Mutating a nanobody against a DUF6457 protein

The target is a DUF6457 domain-containing protein from Actinomycetes: MSDEAKKMEIMGKWLDAVADELGLDATQYKANRDELLNLTAKIAHGPSRPGAPMTLFLIGLTSASSGEVSQAVTKIEELIERYEG

The starting binder is a nanobody, numbered sequentially along its chain: QVQLVQSGGGLVQAGGSLRLSCAASVRLSSIYDMGWYRQAPGKQRELVADITVSGTTAYADSGKGRFTISRDNAKNTVYLQMNRLKPEDTAVYYCHAFFYSGGYYKAWGQGTQVTVSS

Predicted complex (target, then binder):
């Protein structure tokens, strides 16, 4: 098992525990996992490393569904492209 | 570049069983997790079950206790055994894989219709 596969397994176990503690469906995060991980990297290597977790929080505040999360991710990706800092 | 080829599905009476299969074009050890989503008309696509490279399984509440996911590394295939099917399980079932290739990606199978008649 690669180091990256181990990291994903560890993340999955942690998020299962978080979902249980918060009373959430533990499978919900998987729907947007890829695009959120990619967005985190784009923000951290672009406009702001500490801005990455805060941007994801803001996306969560505006999104009631996996589809709305995906729409918000697209908007933020477009913002990154035009952002001058 | 991960291709997923699905088989199984079809029409079944309530209380019946179906087995879905999904074969990957790469070794399963190269995929972080693999499994199924489903989408009913007018609803969002939702995760049904998946299995990680280490064999850890996860199930959505809707199928917990009735569905079993498994993997066969020799055949590069995962299986979803669906028992005690209900009309509410009627949907298109999509195999998915989560992996890394210069970024994080999902691959999707072509979809298969599962119809459970009452």
């Amino acid at each position: 098992m690669s180091d990256e596969a181990k990291k994903m397994e560890i993340m999955g176990k942690w998020l299962d525990a978080v979902a249980d503690e918060l009373g959430l469906d533990a499978t919900q995060y998987k729907a947007n996992r890829d695009e959120l991980l990619n967005l985190t990297a784009k923000i951290a290597h672009g406009p702001s490393r500490p801005g990455a977790p805060m941007t994801l929080f803001l996306i969560g505040l505006t999104s009631a569904s996996s589809g709305e999360v995906s729409q918000a991710v697209t908007k933020i990706e477009e913002l990154i492209e035009r952002y001058e800092g | 570049q991960v291709q997923l080829v699905q088989s199984g599905g079809g029409l079944v009476q309530a209380g019946g069983s179906l087995r879905l299969s999904c074969a990957a074009s790469v070794r399963l050890s190269s995929i972080y997790d693999m499994g199924w989503y489903r989408q009913a008309p007018g609803k969002q696509r939702e995760l049904v079950a998946d299995i990680t490279v280490s064999g850890t399984t996860a199930y959505a509440d809707s199928g917990k206790g009735r569905f079993t996911i498994s993997r066969d590394n020799a055949k590069n295939t995962v299986y979803l055994q669906m028992n005690r099917l209900k009309p509410e399980d009627t949907a298109v079932y999509y195999c998915h894989a989560f992996f890394y290739s210069g970024g994080y990606y999902k691959a999707w199978g072509q979809g298969t219709q599962v119809t459970v008649s009452s």

All structures and binding outcomes here are computer predictions, with nothing measured.

What happens if the binder's Thr56, in the CDR2 loop, goes to Arg?

Prediction: The mutation is harmless but no real help, and the starting design remains the running best. Threonine hydrogen-bonds to target Glu9, whereas arginine forms salt bridges with target Glu9 and Asp16 and lies against Lys13. Those gains may be offset elsewhere, since binder Thr52 stops packing against Glu9 and binder Asp61 comes near the like charge of target Asp25.

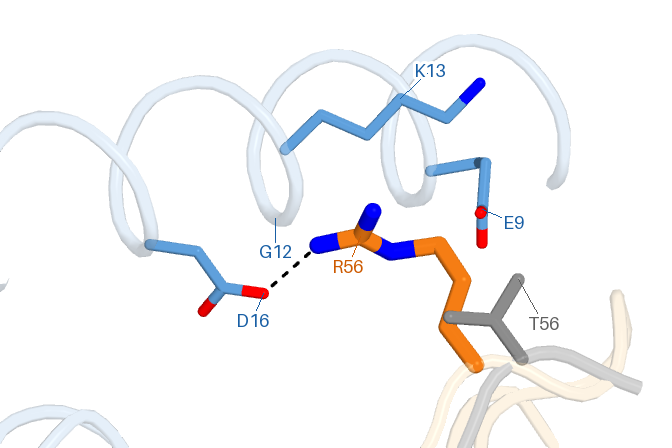
Thr56 to Arg, with the old side chain gray, the new one orange, and target Glu9, Lys13 and Asp16 blue. The close-ups each come from a single predicted structure, whose polar contacts are dashed; the discussion ignores those that don't recur across predictions.

What about Tyr104 to Trp with Tyr105 to Lys, both in the binder's CDR3?

Prediction: The pair scores far below the running best and has no reliable modelled placement. Tyr104 rests against target Met8, Asp34, Leu37 and Asn38, with a backbone hydrogen bond to Asn38, while Tyr105 only grazes Asp34. Tryptophan may fit the site poorly, though this round cannot separate the mutations.

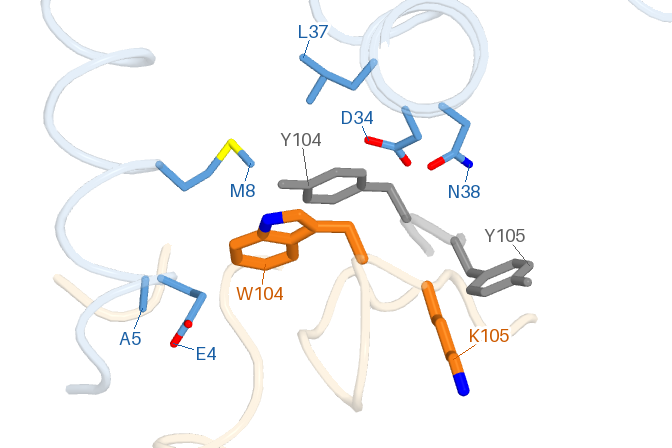
Tyr104 to Trp and Tyr105 to Lys, beside target Met8, Asp34, Leu37 and Asn38.

Suppose we change the binder's Tyr32 to Phe, in CDR1?

Prediction: Computed affinity increases, and Phe32 enters the running best. Either ring sits against target Glu4, Ala5 and Met8, so these contacts do not explain the gain. Perhaps the largely nonpolar patch suits a ring without a hydroxyl, which is costly to take out of water.

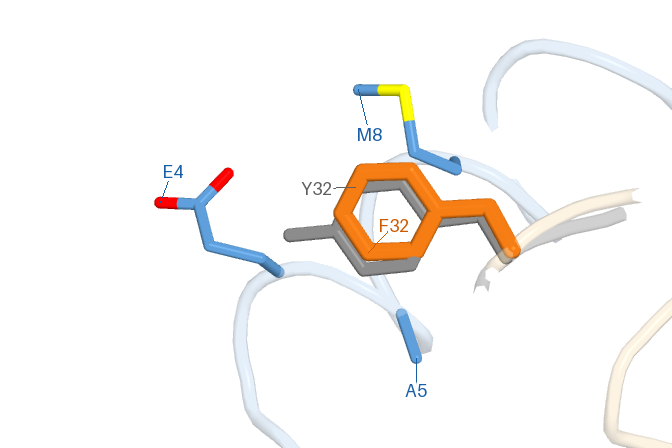
Tyr32 to Phe, beside target Glu4, Ala5 and Met8.

How does the binder fare with Asp33 to Val in CDR1 and Ser54 to Ala in CDR2?

Prediction: Modelled binding weakens sharply, and the nanobody's position becomes uncertain. Asp33 makes a salt bridge with the target's Arg33, and Ser54 hydrogen-bonds to target Glu9. Nonpolar side chains can do neither job, so either loss could be responsible.

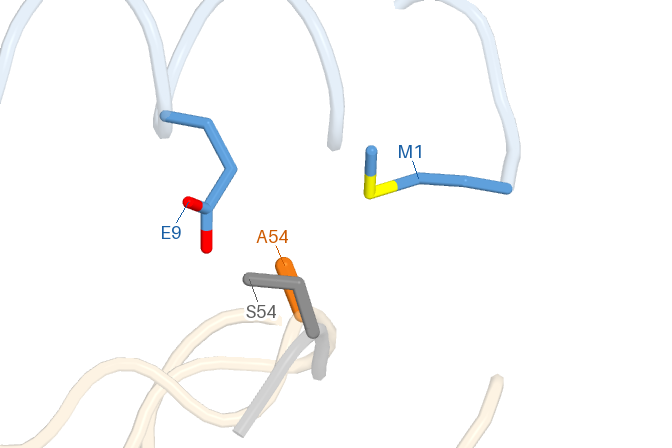
Ser54 to Ala, overlaid on the earlier pose near target Met1 and Glu9.

And if the binder takes Val53 to Ile in CDR2 and Lys106 to His in CDR3?

Prediction: This variant scores far below the running best, with no dependable docking. Val53 touches target Met1. Lys106 lies along target Asp34, forms a salt bridge with it, and hydrogen-bonds to the backbone of target Ala31. Histidine, shorter and mostly neutral, is a plausible culprit, but isoleucine's extra bulk may contribute.

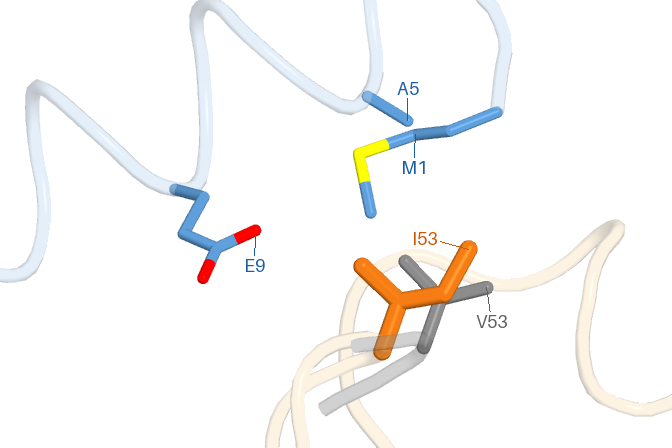
Val53 to Ile, near target Met1, Ala5 and Glu9.

What comes of changing the binder's Asp50 to Tyr, in CDR2, and Lys106 to Tyr?

Prediction: Expected affinity decreases steeply, and no trustworthy complex emerges. Asp50 pairs with target Lys30, as Lys106 does with target Asp34. Neutral rings cannot preserve these salt bridges, which probably matters, though each mutation's share is unknown.

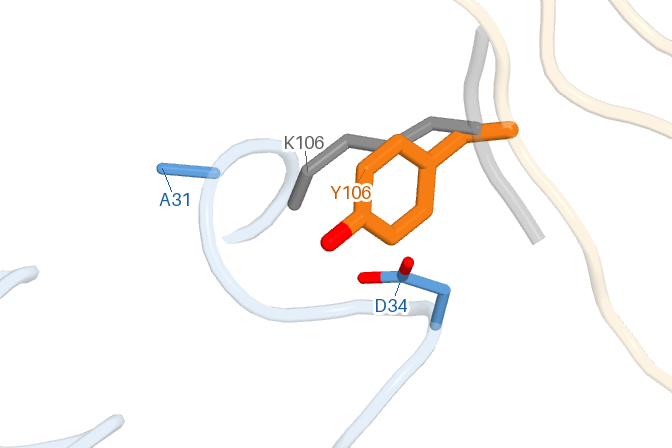
Lys106 to Tyr, overlaid on the earlier pose near target Ala31 and Asp34.

Now consider Tyr105 to Lys with Lys106 to Asp: how does the binder respond?

Prediction: The combination is very harmful to modelled binding and leaves the interface unresolved. Tyr105 has little contact to lose, but Asp106 would put a negative charge beside target Asp34. Repulsion replacing attraction is a reasonable, unproven explanation.

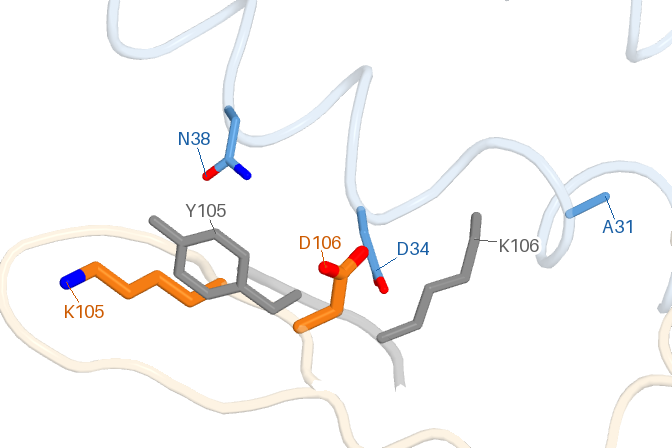
Tyr105 to Lys and Lys106 to Asp, near target Ala31, Asp34 and Asn38.

What does the binder's Tyr104 to Val do by itself?

Prediction: It greatly diminishes computed binding, and the nanobody cannot be placed with confidence. In the running best, Tyr104 spans target Met8, Asp34, Leu37 and Asn38 and also hydrogen-bonds to target Glu4. Valine is hydrophobic but probably too short to cover that surface.

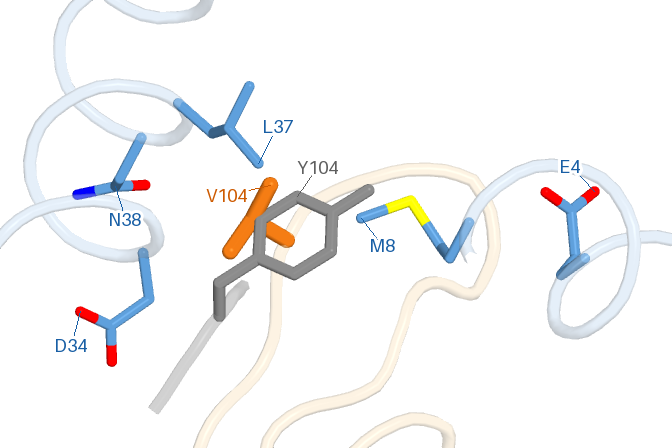
Tyr104 to Val, among target Glu4, Met8, Asp34, Leu37 and Asn38.

Where would you place the binder's Ser54 to Tyr?

Prediction: It scores far below the running best. Serine's hydrogen bond to target Glu9 is presumably lost when the hydroxyl moves to the end of a long ring. Without a reliable structure, we cannot say what tyrosine does instead in this sequence.

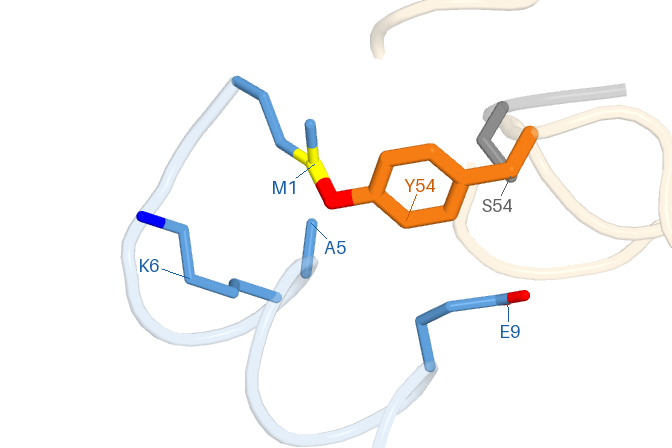
Ser54 to Tyr, near target Met1, Ala5, Lys6 and Glu9.

What if the binder's rings trade places, Phe32 to Tyr and Tyr104 to Phe?

Prediction: The swap is expected to weaken binding severely, and its geometry is uncertain. It undoes the earlier gain beside target Glu4, Ala5 and Met8, and removes the hydroxyl that position 104 offers to Glu4. The starting design tolerates Tyr32, so suspicion falls mainly on Phe104.

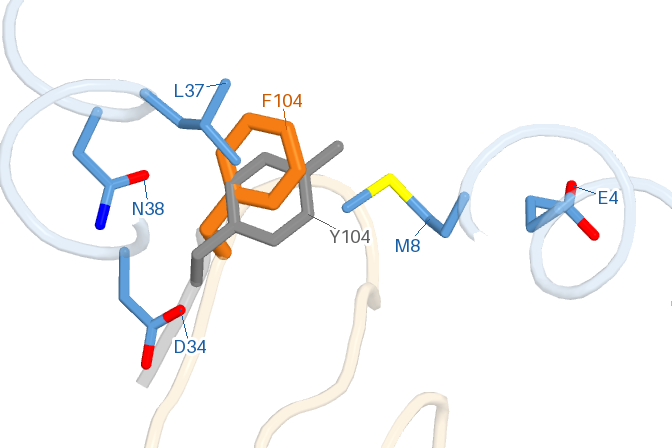
Tyr104 to Phe, among target Glu4, Met8, Leu37 and Asn38.

How about the binder's Phe32 to Leu, together with Ala58 to Asp in CDR2?

Prediction: Computed affinity decreases greatly, with no convincing bound arrangement. Leucine may cover target Glu4, Ala5 and Met8 less well than a flat ring. Ala58 only brushes target Lys30, and any attraction an aspartate might add there does not save the pair.

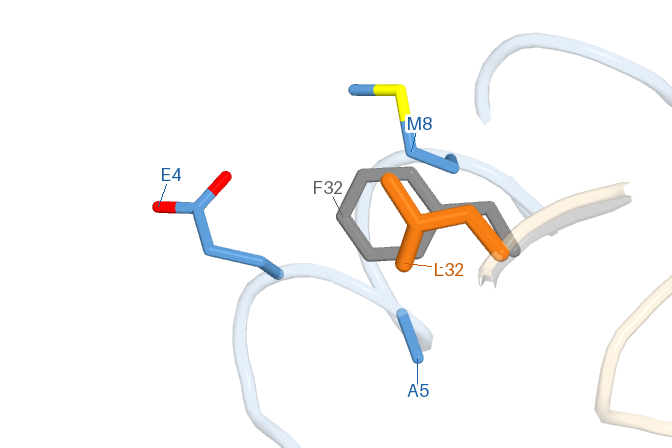
Phe32 to Leu, overlaid on the earlier pose near target Glu4, Ala5 and Met8.

What follows from the binder's Tyr104 to Asn?

Prediction: The variant scores far below the running best and has no credible placement. Asparagine can form hydrogen bonds, but it likely lacks both the reach to target Glu4 and the broad face that tyrosine lays against target Met8 and Leu37.

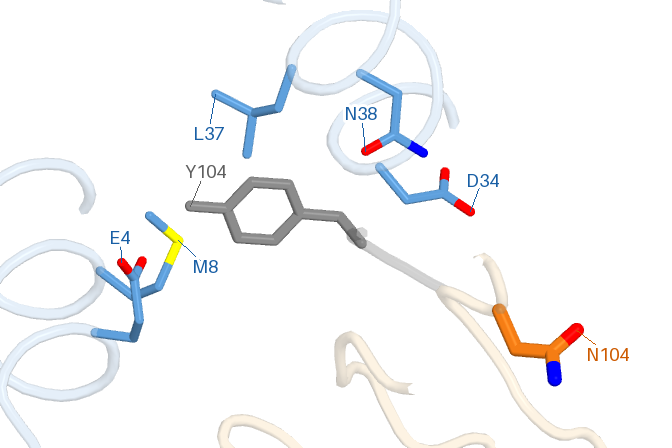
Tyr104 to Asn, overlaid on the earlier pose near target Glu4, Met8 and Leu37.

Suppose the binder's Ser54 goes to Asp?

Prediction: This strongly diminishes modelled binding, leaving the new contacts unknown. Serine can donate a hydrogen bond to target Glu9, whereas a charged aspartate cannot and would probably repel it.

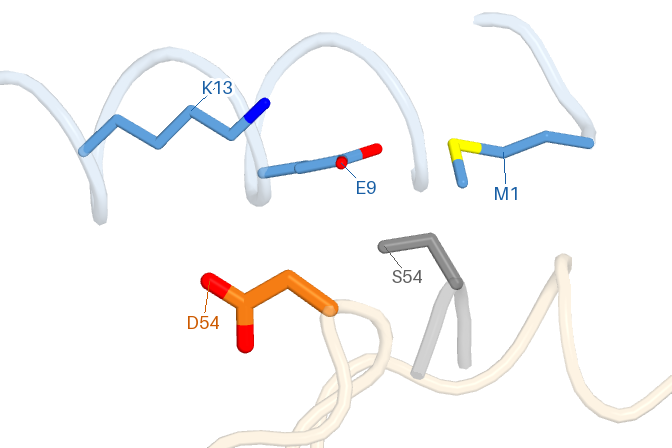
Ser54 to Asp, near target Met1, Glu9 and Lys13.

What do you expect from the binder's Ser54 to Tyr with Gly103 to Ala, in CDR3?

Prediction: Together they boost computed binding, and both join Phe32 in the running best. Tyr54 trades the hydrogen bond to target Glu9 for packing against Ala5, Lys6 and Glu9. Elsewhere, binder Tyr37 meets target Ala31 and hydrogen-bonds to its backbone, and binder Tyr104 settles against target Glu4.

Since Tyr54 alone scores poorly, Ala103 makes the difference in this pairing. Yet like glycine, it hardly reaches target Asn38. It may stiffen CDR3 in a useful shape, although the contacts cannot establish that.

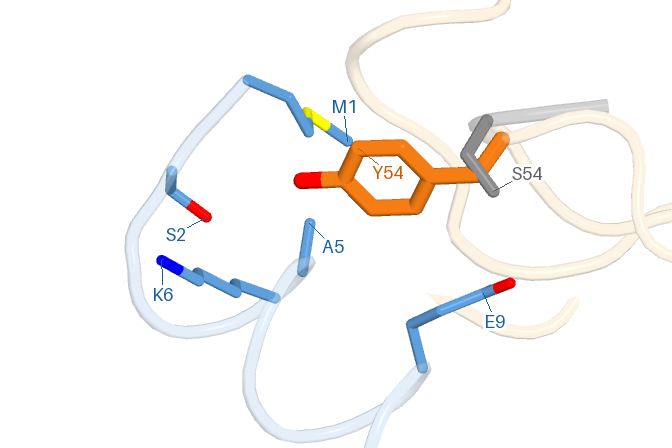
Ser54 to Tyr, beside target Met1, Ser2, Ala5, Lys6 and Glu9.

On this background, what is the effect of the binder's Tyr59 to Gly, in CDR2, with Tyr104 to Val?

Prediction: Expected affinity decreases sharply, and the complex is poorly defined. Tyr59 only skims target Thr27, though glycine could loosen the binder's backbone. Val104 already scores badly alone, so losing the ring against target Met8 and Leu37 may be explanation enough.

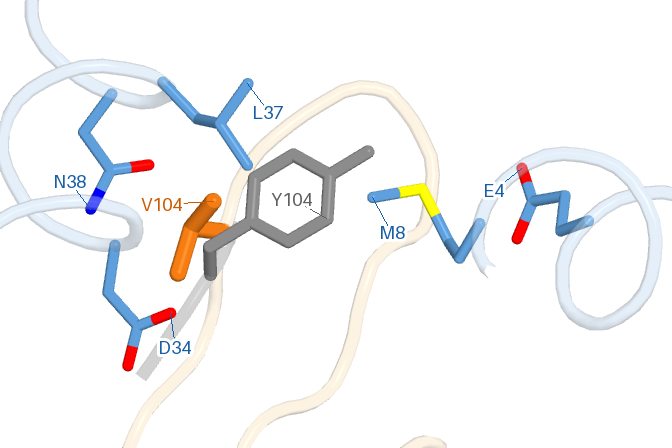
Tyr104 to Val, beside target Glu4, Met8, Asp34, Leu37 and Asn38.

And the binder's Tyr104 to Thr?

Prediction: The mutation is very harmful to computed binding, and no clear docking remains. Threonine keeps a hydroxyl but holds it near the backbone, probably too far from target Glu4, and offers little surface to target Met8 and Leu37.

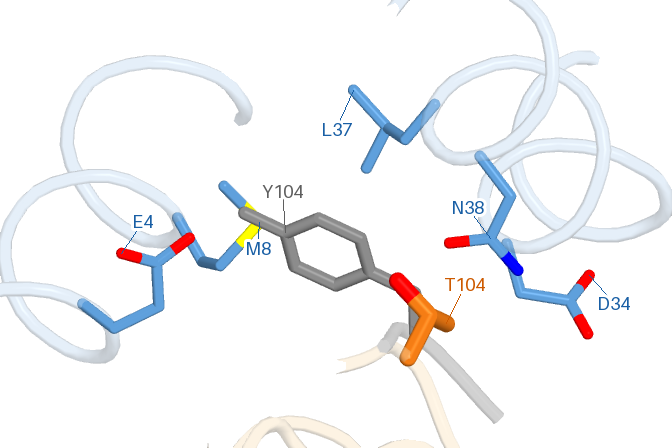
Tyr104 to Thr, overlaid on the earlier pose near target Glu4, Met8 and Leu37.

What happens with Phe98 to Asn, in the binder's CDR3?

Prediction: Modelled binding weakens, though less drastically than in the previous round. Phe98 presses against target Met8, Arg33 and Asp34, while asparagine leaves Met8 and scarcely meets the others. Binder Phe32 also loses its packing against target Glu4, and binder Tyr37 its hold on target Ala31, suggesting that the ring helps seat the wider interface.

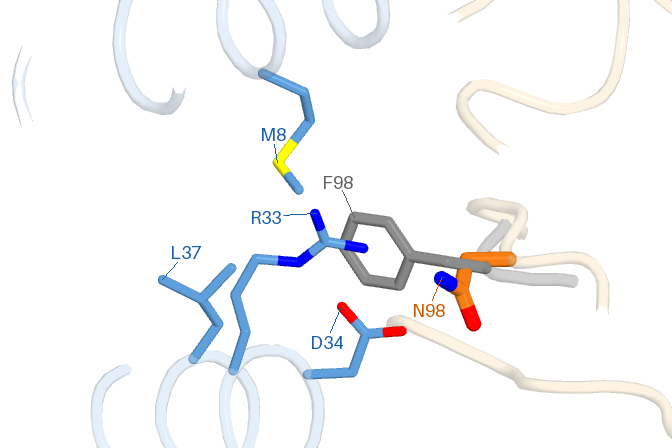
Phe98 to Asn, near target Met8, Arg33, Asp34 and Leu37.

How does the binder do with Thr56 to Arg and Tyr105 to Lys together?

Prediction: The pair scores above the running best, and both mutations are kept. Arg56 replaces the hydrogen bond to target Glu9 with salt bridges to Glu9 and Asp16, and lies along target Gly12 and Lys13. Lys105, like tyrosine, only grazes target Asp34, and binder Tyr37 loses its contacts with target Ala31.

Added positive charge plausibly suits these acidic surroundings. However, Arg56 alone makes no real difference in the starting design, and Lys105 is never tried alone, so neither can take sole credit.

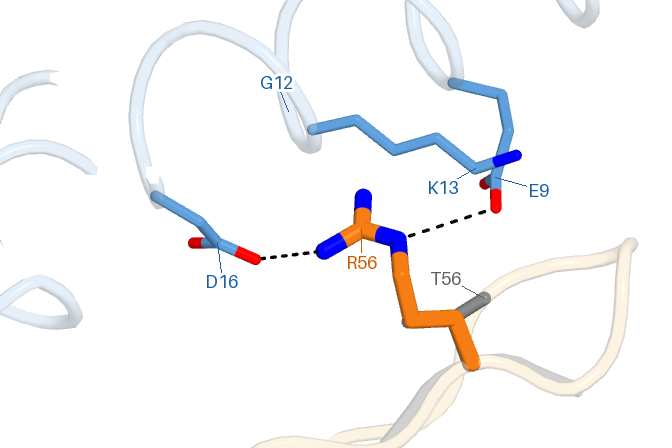
Thr56 to Arg, beside target Glu9, Gly12, Lys13 and Asp16.

The overall best carries Phe32, Tyr54, Arg56, Ala103 and Lys105, has a confidently modelled interface, and scores far above the start: QVQLVQSGGGLVQAGGSLRLSCAASVRLSSIFDMGWYRQAPGKQRELVADITVYGRTAYADSGKGRFTISRDNAKNTVYLQMNRLKPEDTAVYYCHAFFYSGAYKKAWGQGTQVTVSS

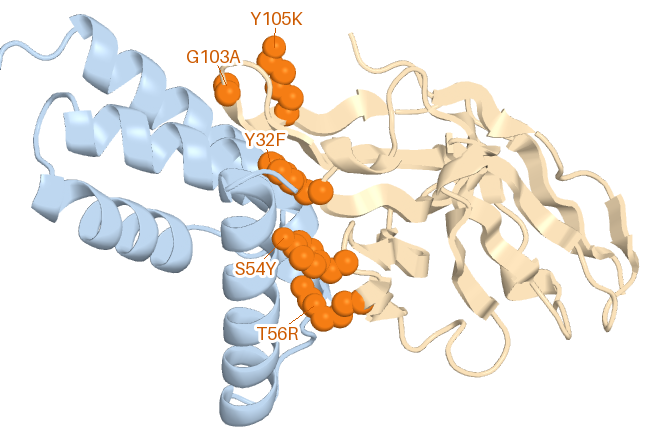
The final complex, with the target pale blue, the binder pale orange and the mutated side chains as orange spheres.

So what does this target want from a binder? The predictions favor aromatic rings around target Met8, supplied by binder Phe32, Phe98 and Tyr104. Position 104 looks especially demanding, since every variant lacking its tyrosine scores far lower. Around these rings, they favor complementary charges: binder Asp33 with target Arg33, binder Asp50 with target Lys30, binder Lys106 with target Asp34, and binder Arg56 with target Glu9 and Asp16. Support for those pairings comes from contacts and combined mutations, so their individual worth is uncertain.

The predictions argue against shrinking the rings, removing the salt bridges, or placing an acid beside target Glu9 or Asp34. They also favor keeping certain changes together: binder Tyr54, which finally covers target Met1, Ala5, Lys6 and Glu9, scores well here only when Ala103 accompanies it.